# Nanobody variants against a Streptomyces serine hydrolase

Our target is a serine hydrolase from Streptomyces.

Target sequence: MQHGEGAFVAHTGTDVYGPGKVLGVDGESRRVRFVYFVATIAARDLRPASASEEVWVRARLRERAQRYGGQW

Starting nanobody, numbered sequentially along the chain: QVQLVESGGGLVQAGGSLRLSCAASGFTVSTRTTGWYRQAPGKQRELVAAINARGDTIYADFVEGRFTISRGNAKNTVYLQMNSLSVEDTAVYYCATSRNKFAITGYDYWGQGTQVTVSS

In silico complex, binder last:
């Protein structure tokens, strides 16, 4: 399965969203947690995050989870 | 040339629903990012939801699954279905669009806004 729950990803069409974490899978779509928003994106429009992207987004999501609660 | 006209706002009791419409002219909604922003008195304008040229849907954290953005390409209109409204959702809601296919900030064109008032 491409980009399963928990995978770290980025959008292939833009850098504006930054990296995110897959929260859920629904057919060809992925629900992705970015730092400031969630989005639903087709799996074919996602790529794996790089190691540095993953480190960065993990830290940002952990900080926000501590501050505001909810899932990272 | 580009125009965005919001409608569907009004007074609703907490727990209720409203559907906002944004009728667009001067561009095709499927070719750009179009979104909804809101501004409550004394607060900064904030993203509510957006739908981009690829059809990705984007929601701010406070939405918490209560709102759904969609578009009707035949009517060149973007919709915001708002369910489970609370007093904290009271604001002027603005439709906005950007020439950028993937914008989440820096929108170029804004509607006049429609007032949503949620009473307890």
């Amino acid at each position: 399965m491409q980009h399963g729950e928990g995978a770290f990803v980025a959008h292939t069409g833009t850098d504006v969203y930054g990296p995110g974490k897959v929260l859920g899978v629904d057919g060809e779509s992925r629900r992705v947690r970015f730092v400031y928003f969630v989005a639903t994106i087709a799996a074919r429009d996602l790529r794996p995050a790089s190691a540095s992207e993953e480190v960065w987004v993990r830290a940002r999501l952990r900080e926000r989870a501590q501050r505001y609660g909810g899932q990272w | 040339q580009v125009q965005l006209v919001e409608s569907g706002g009004g007074l609703v009791q907490a727990g209720g629903s409203l559907r906002l419409s944004c009728a667009a002219s001067g561009f095709t909604v499927s070719t750009r990012t179009t979104g909804w922003y809101r501004q409550a008195p004394g607060k900064q304008r904030e993203l509510v939801a957006a739908i981009n040229a690829r059809g990705d849907t984007i929601y701010a954290d406070f939405v918490e699954g209560r709102f759904t953005i969609s578009r009707g390409n035949a009517k060149n209109t973007v919709y915001l279905q708002m369910n489970s409204l609370s007093v904290e959702d009271t604001a002027v809601y603005y439709c906005a669009t950007s020439r950028n296919k993937f914008a989440i900030t820096g929108y170029d064109y804004w509607g006049q806004g429609t007032q949503v008032t949620v009473s307890s």

Every structure and binding outcome here is a model's prediction, not a measurement.

## I104L

Let's begin in the nanobody's CDR3 with I104L, a change that is expected to help. Ile104 rests against the target's Val16, Tyr17 and Phe37, and leucine meets the same residues. Its different branching may suit this hydrophobic patch, though the contacts alone don't explain the gain. This variant becomes the template, our best design so far and the basis for the next change.

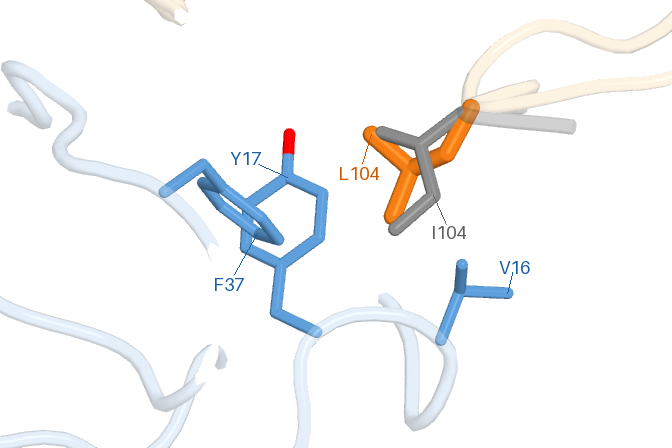
I104L, with the old side chain in gray, the new one in orange, and the target's Val16, Tyr17 and Phe37 in blue. In every panel, a dashed line is a polar contact in that particular model; the text counts only contacts that most of the models share.

## D56S

Over in CDR2, D56S makes the nanobody far less likely to bind, by the model. The template's Asp56 hydrogen-bonds to the target's His11 and Tyr17 and lies against Tyr17 and Ile41, although it also sits near the negative charge of target Asp45. With serine, the model cannot place the nanobody reliably. Serine removes the like charge, but is probably too short to keep the useful contacts.

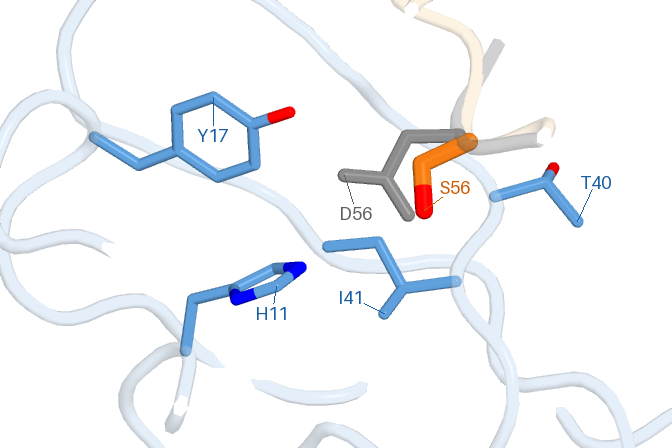
D56S laid onto the template's pose, with target His11, Tyr17, Thr40 and Ile41.

## G55D

Next door, G55D is expected to hurt badly. Gly55 only grazes the target's Thr40, yet aspartate leaves the complex without a dependable arrangement, so lost contacts explain little. Perhaps the loop needs a backbone shape that glycine adopts easily, or tolerates another negative charge poorly.

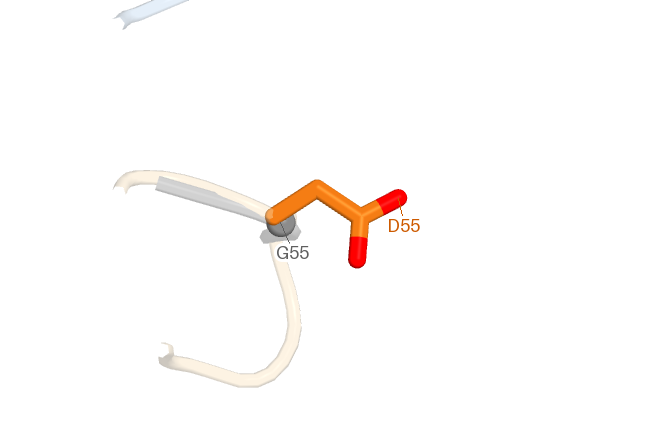
G55D overlaid on the template's pose, with no target residue near enough to draw.

## I58F

With I58F, also in CDR2, the model finds binding much less likely. Ile58 sits against the target's Tyr17 and Phe37, and phenylalanine keeps both while reaching Ala39. Elsewhere, the nanobody's Arg54 gains contact with target His11, and its Phe102 gains a backbone hydrogen bond to Tyr17. But Asp56 loses its hydrogen bond to Tyr17, and Leu104 loses touch with target Val16. The larger ring seems to shift the surrounding interface, so added contacts need not mean a better fit.

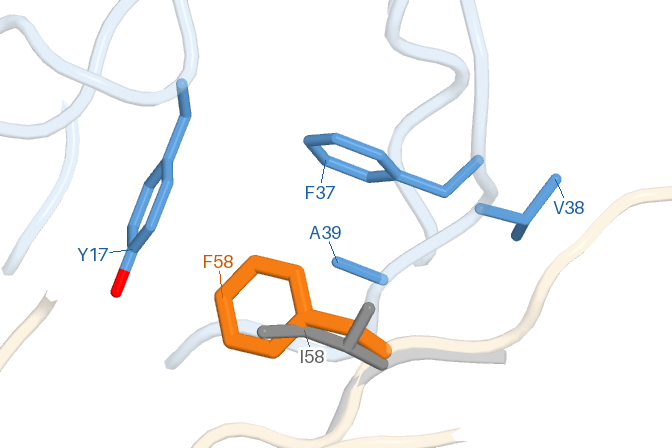
I58F among the target's Tyr17, Phe37, Val38 and Ala39.

## Y59R

One step along CDR2, we expect Y59R to hurt a great deal. Tyr59 makes a backbone-to-backbone hydrogen bond with Val38, in a strand of the target. Arginine could in principle make that bond too, yet the variant has no convincing placement. Its positive charge may be unwelcome near target arginines such as Arg31.

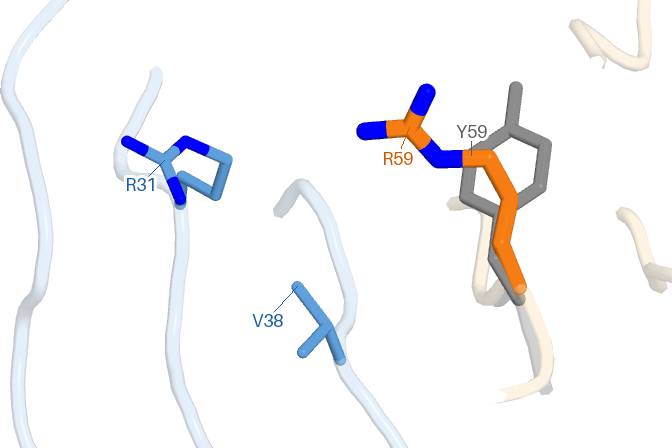
Y59R laid onto the template's pose, beside target Arg31 and Val38.

## F102T

Back in CDR3, the F102T variant is far less likely to bind, by the model. Phe102 lies across the target's His11 and the loop residues Gly13 and Thr14. With threonine, the model settles on no reliable complex. A small, branched side chain presumably cannot cover the surface that the flat ring does.

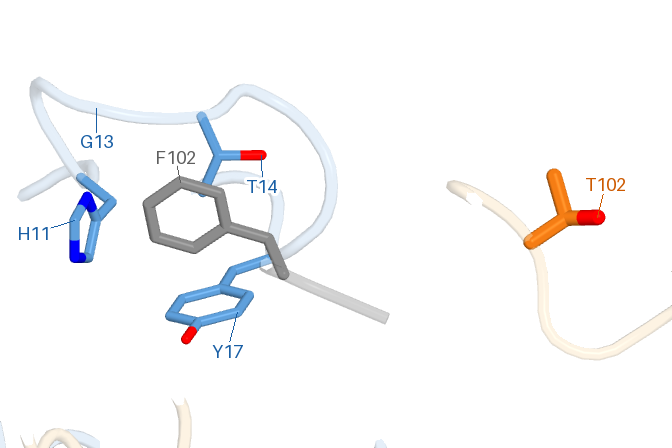
F102T in the template's pose, with target His11, Gly13, Thr14 and Tyr17.

## D56N

Now take D56N, which is expected to help. Asparagine keeps aspartate's hydrogen bond to target His11 and its packing against Ile41, while giving up the contacts with Tyr17. Where two negative charges sat close together, Asn56 now hydrogen-bonds to Asp45, in a helix of the target.

Remember that serine also removed the charge. The likely difference is that asparagine preserves aspartate's size and reach while offering an amide as a donor. We carry D56N forward, so the template is now D56N/I104L.

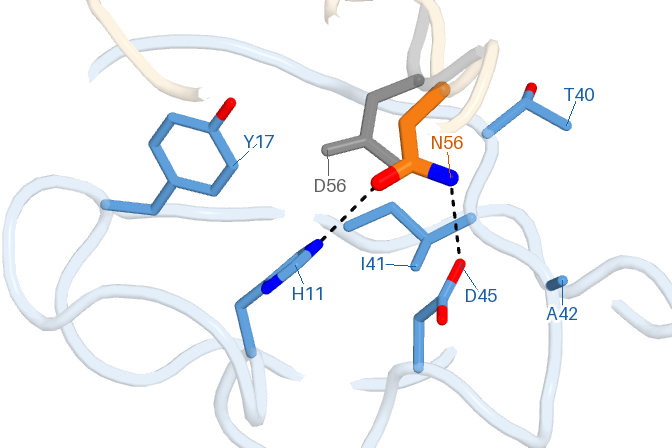
D56N with the target's His11, Tyr17, Thr40, Ile41, Ala42 and Asp45.

## L104I

L104I restores the starting residue, and the variant is about as likely to bind as the template, by the model. Both side chains touch the target's Val16, Tyr17 and Phe37. Leucine's earlier advantage doesn't show in this background, and the contacts don't tell us why. The template keeps Leu104.

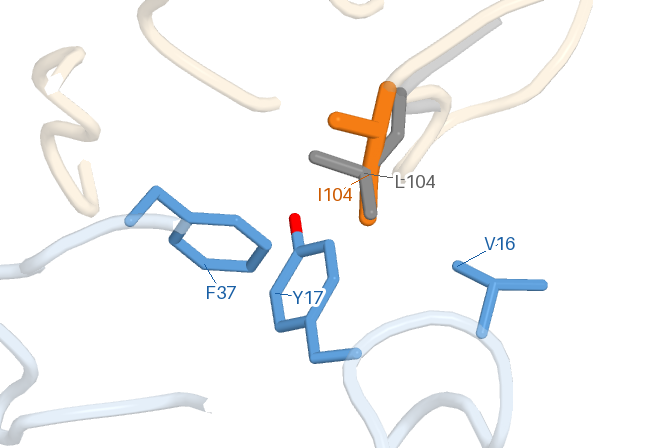
L104I beside the target's Val16, Tyr17 and Phe37.

## I58Y

The I58Y change is expected to hurt severely. Isoleucine nestles against the target's Tyr17 and Phe37, whereas tyrosine leaves the nanobody's position uncertain. Both aromatic replacements have now fared poorly, which suggests that this spot has room for a compact hydrophobic side chain but not comfortably for a ring.

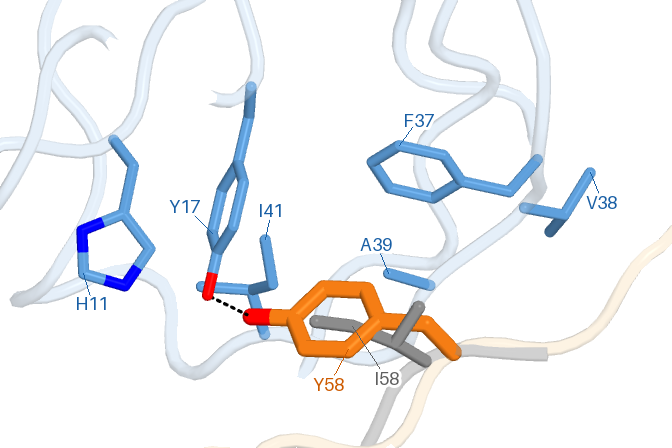
I58Y with target His11, Tyr17, Phe37, Val38, Ala39 and Ile41.

## N52Y

By the model, binding becomes far less likely with N52Y. Asn52, in CDR2, hydrogen-bonds to the target's Tyr17, and the tyrosine variant yields no trustworthy complex. Tyrosine can form hydrogen bonds too, but its hydroxyl sits at the end of a bulky ring, probably too far out to take over the amide's job.

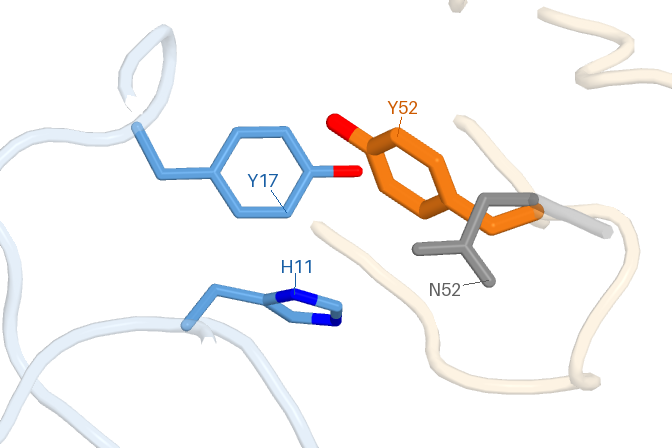
N52Y overlaid on the template's pose, near target His11 and Tyr17.

## T57L

T57L, in the same loop, makes the nanobody more likely to bind, by the model. Thr57 pairs with Thr40, in a target strand, through a hydrogen bond between their backbones. Leucine keeps that bond and also leans against Thr40. The gain plausibly comes from adding nonpolar contact to an intact backbone pairing. Our template becomes D56N/T57L/I104L.

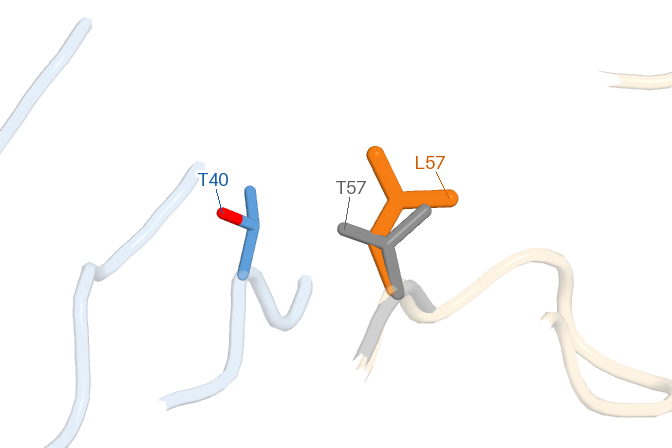
T57L alongside the target's Thr40.

## Y59E

Y59E is expected neither to help nor to hurt appreciably. Glutamate makes the same main-chain hydrogen bond to target Val38 that tyrosine does, so the ring appears dispensable. Compare that with arginine at this position: the contrast fits the idea that positive charge is the difficulty, although the two changes are made on different templates. We stay with Tyr59.

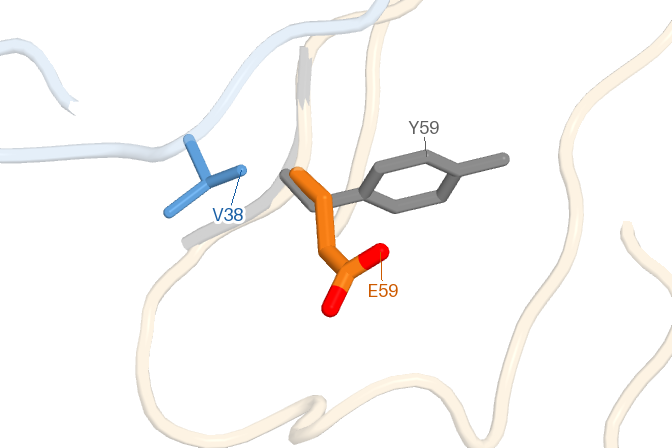
Y59E next to the target's Val38.

## R54Y

Still in CDR2, R54Y leaves the nanobody much less likely to bind, by the model. Arg54 lies against the target's Asp45 and forms a salt bridge with it. Tyrosine still touches Asp45 and adds contact with target His11, but the salt bridge is gone, and the nanobody's Asn56 loses its own hydrogen bond to Asp45. Packing seems a poor substitute for polar partners around this acidic residue.

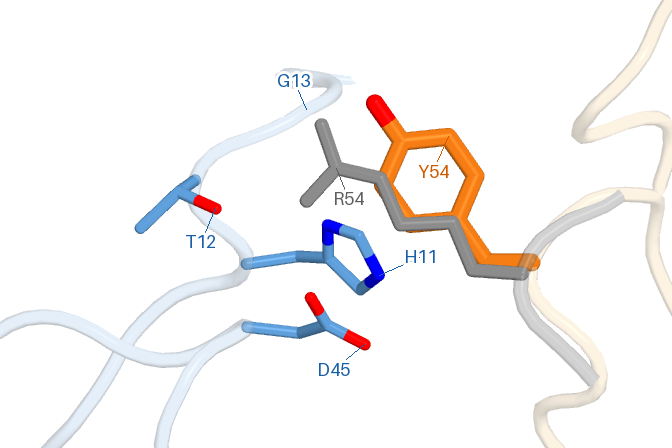
R54Y with the target's His11, Thr12, Gly13 and Asp45.

## L104Q

Turning to CDR3, L104Q is expected to hurt greatly. Leu104 covers the target's Val16, Tyr17 and Phe37, and with glutamine the model finds no clear way to seat the nanobody. Since leucine and isoleucine are both accepted, the likely problem is burying a polar amide against a largely nonpolar patch.

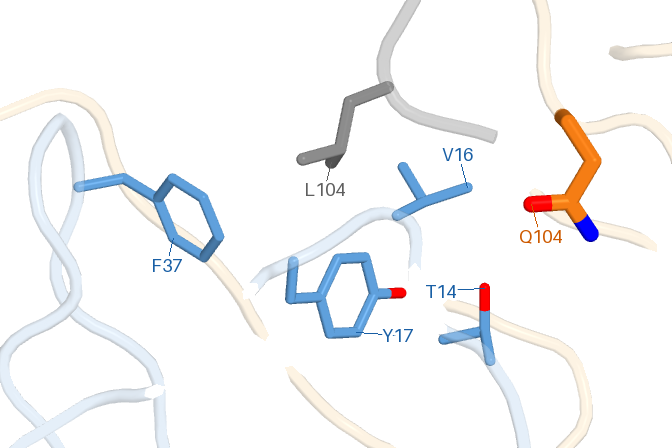
L104Q laid onto the template's pose, with target Thr14, Val16, Tyr17 and Phe37.

## F102G

The model rates F102G as far less likely to bind. In this template, Phe102 contacts the target's His11, Gly13, Thr14 and Tyr17, and makes a backbone hydrogen bond to Tyr17. No dependable arrangement emerges with glycine, which removes the whole ring and may also make CDR3 floppier.

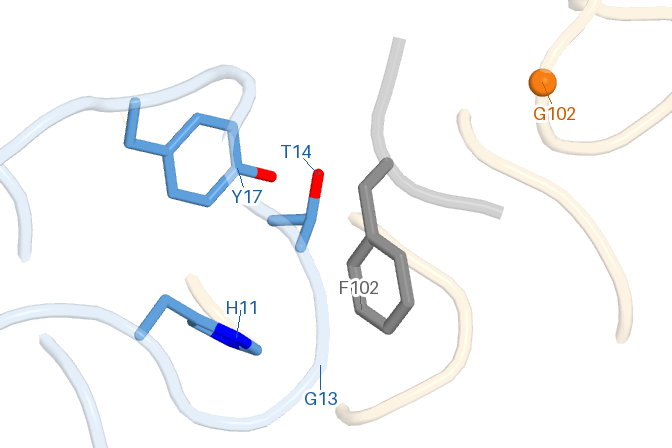
F102G in the template's pose, beside target His11, Gly13, Thr14 and Tyr17.

## F102N

At the same position, F102N is also expected to hurt badly. A small amide replaces the ring that spans target His11, Gly13, Thr14 and Tyr17, and the placement again becomes unreliable. Taken together, threonine, glycine and asparagine suggest a need for a broad hydrophobic side chain, though they can't tell us whether it must be phenylalanine.

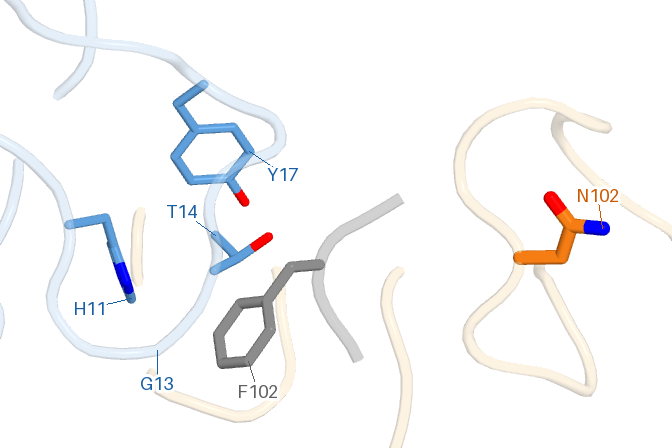
F102N overlaid on the template's pose, with target His11, Gly13, Thr14 and Tyr17.

## L104I with Leu57 present

Repeated on the template that includes Leu57, L104I leaves the modelled likelihood of binding about where it was. Isoleucine again meets the target's Val16, Tyr17 and Phe37, just as leucine does. Hydrophobic character appears to matter more here than branching, and Leu104 stays.

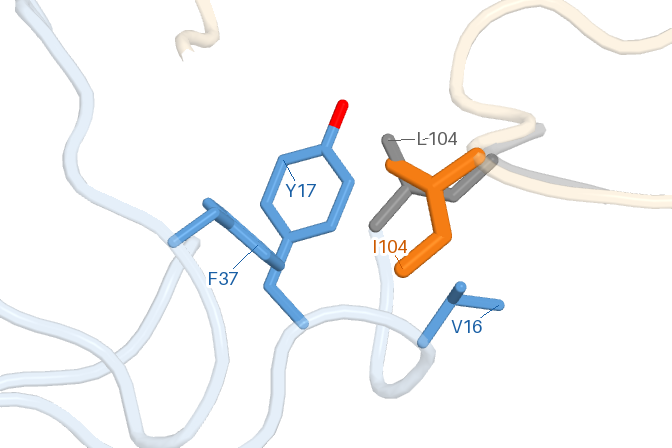
L104I against the target's Val16, Tyr17 and Phe37.

## D56N/T57L/I104L

The best design overall is D56N/T57L/I104L, which is far more likely to bind than the starting nanobody, by the model, and has a confidently predicted interface.

Final sequence: QVQLVESGGGLVQAGGSLRLSCAASGFTVSTRTTGWYRQAPGKQRELVAAINARGNLIYADFVEGRFTISRGNAKNTVYLQMNSLSVEDTAVYYCATSRNKFALTGYDYWGQGTQVTVSS

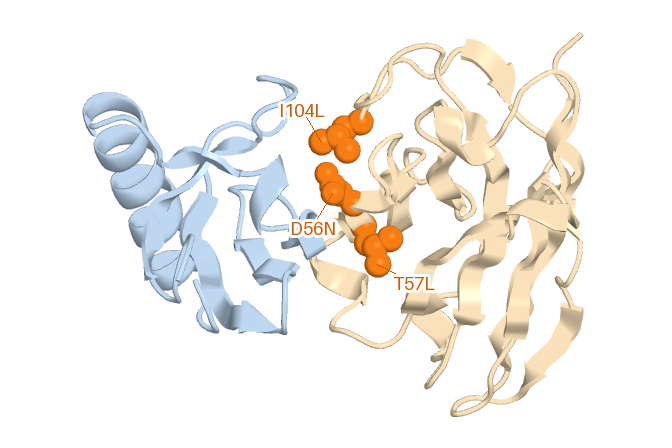
The whole final complex, with the target in pale blue, the nanobody in pale orange and the side chains that differ from the start as orange spheres.

So what does this target want from a binder? In CDR2, the predictions favor well-matched polar groups: Asn52 for target Tyr17, a positive Arg54 for target Asp45, and a neutral amide at 56 that reaches both His11 and Asp45. Nanobody positions 57 and 59 pair through their backbones with the target's Thr40 and Val38. Leucine adds packing at 57, while 59 accepts tyrosine or glutamate. The framework's Asp61 forms salt bridges with target Arg33 and Arg64, though no variant tests their importance.

For nonpolar contact, the predictions favor a compact isoleucine at 58 against target Phe37, a broad phenylalanine at 102 over His11 and the neighboring loop, and leucine or isoleucine at 104 on the Val16, Tyr17 and Phe37 patch. They argue against aromatic rings at 58, tyrosine at 52 or 54, aspartate in place of Gly55, serine at 56, arginine at 59, small or polar residues at 102, and glutamine at 104.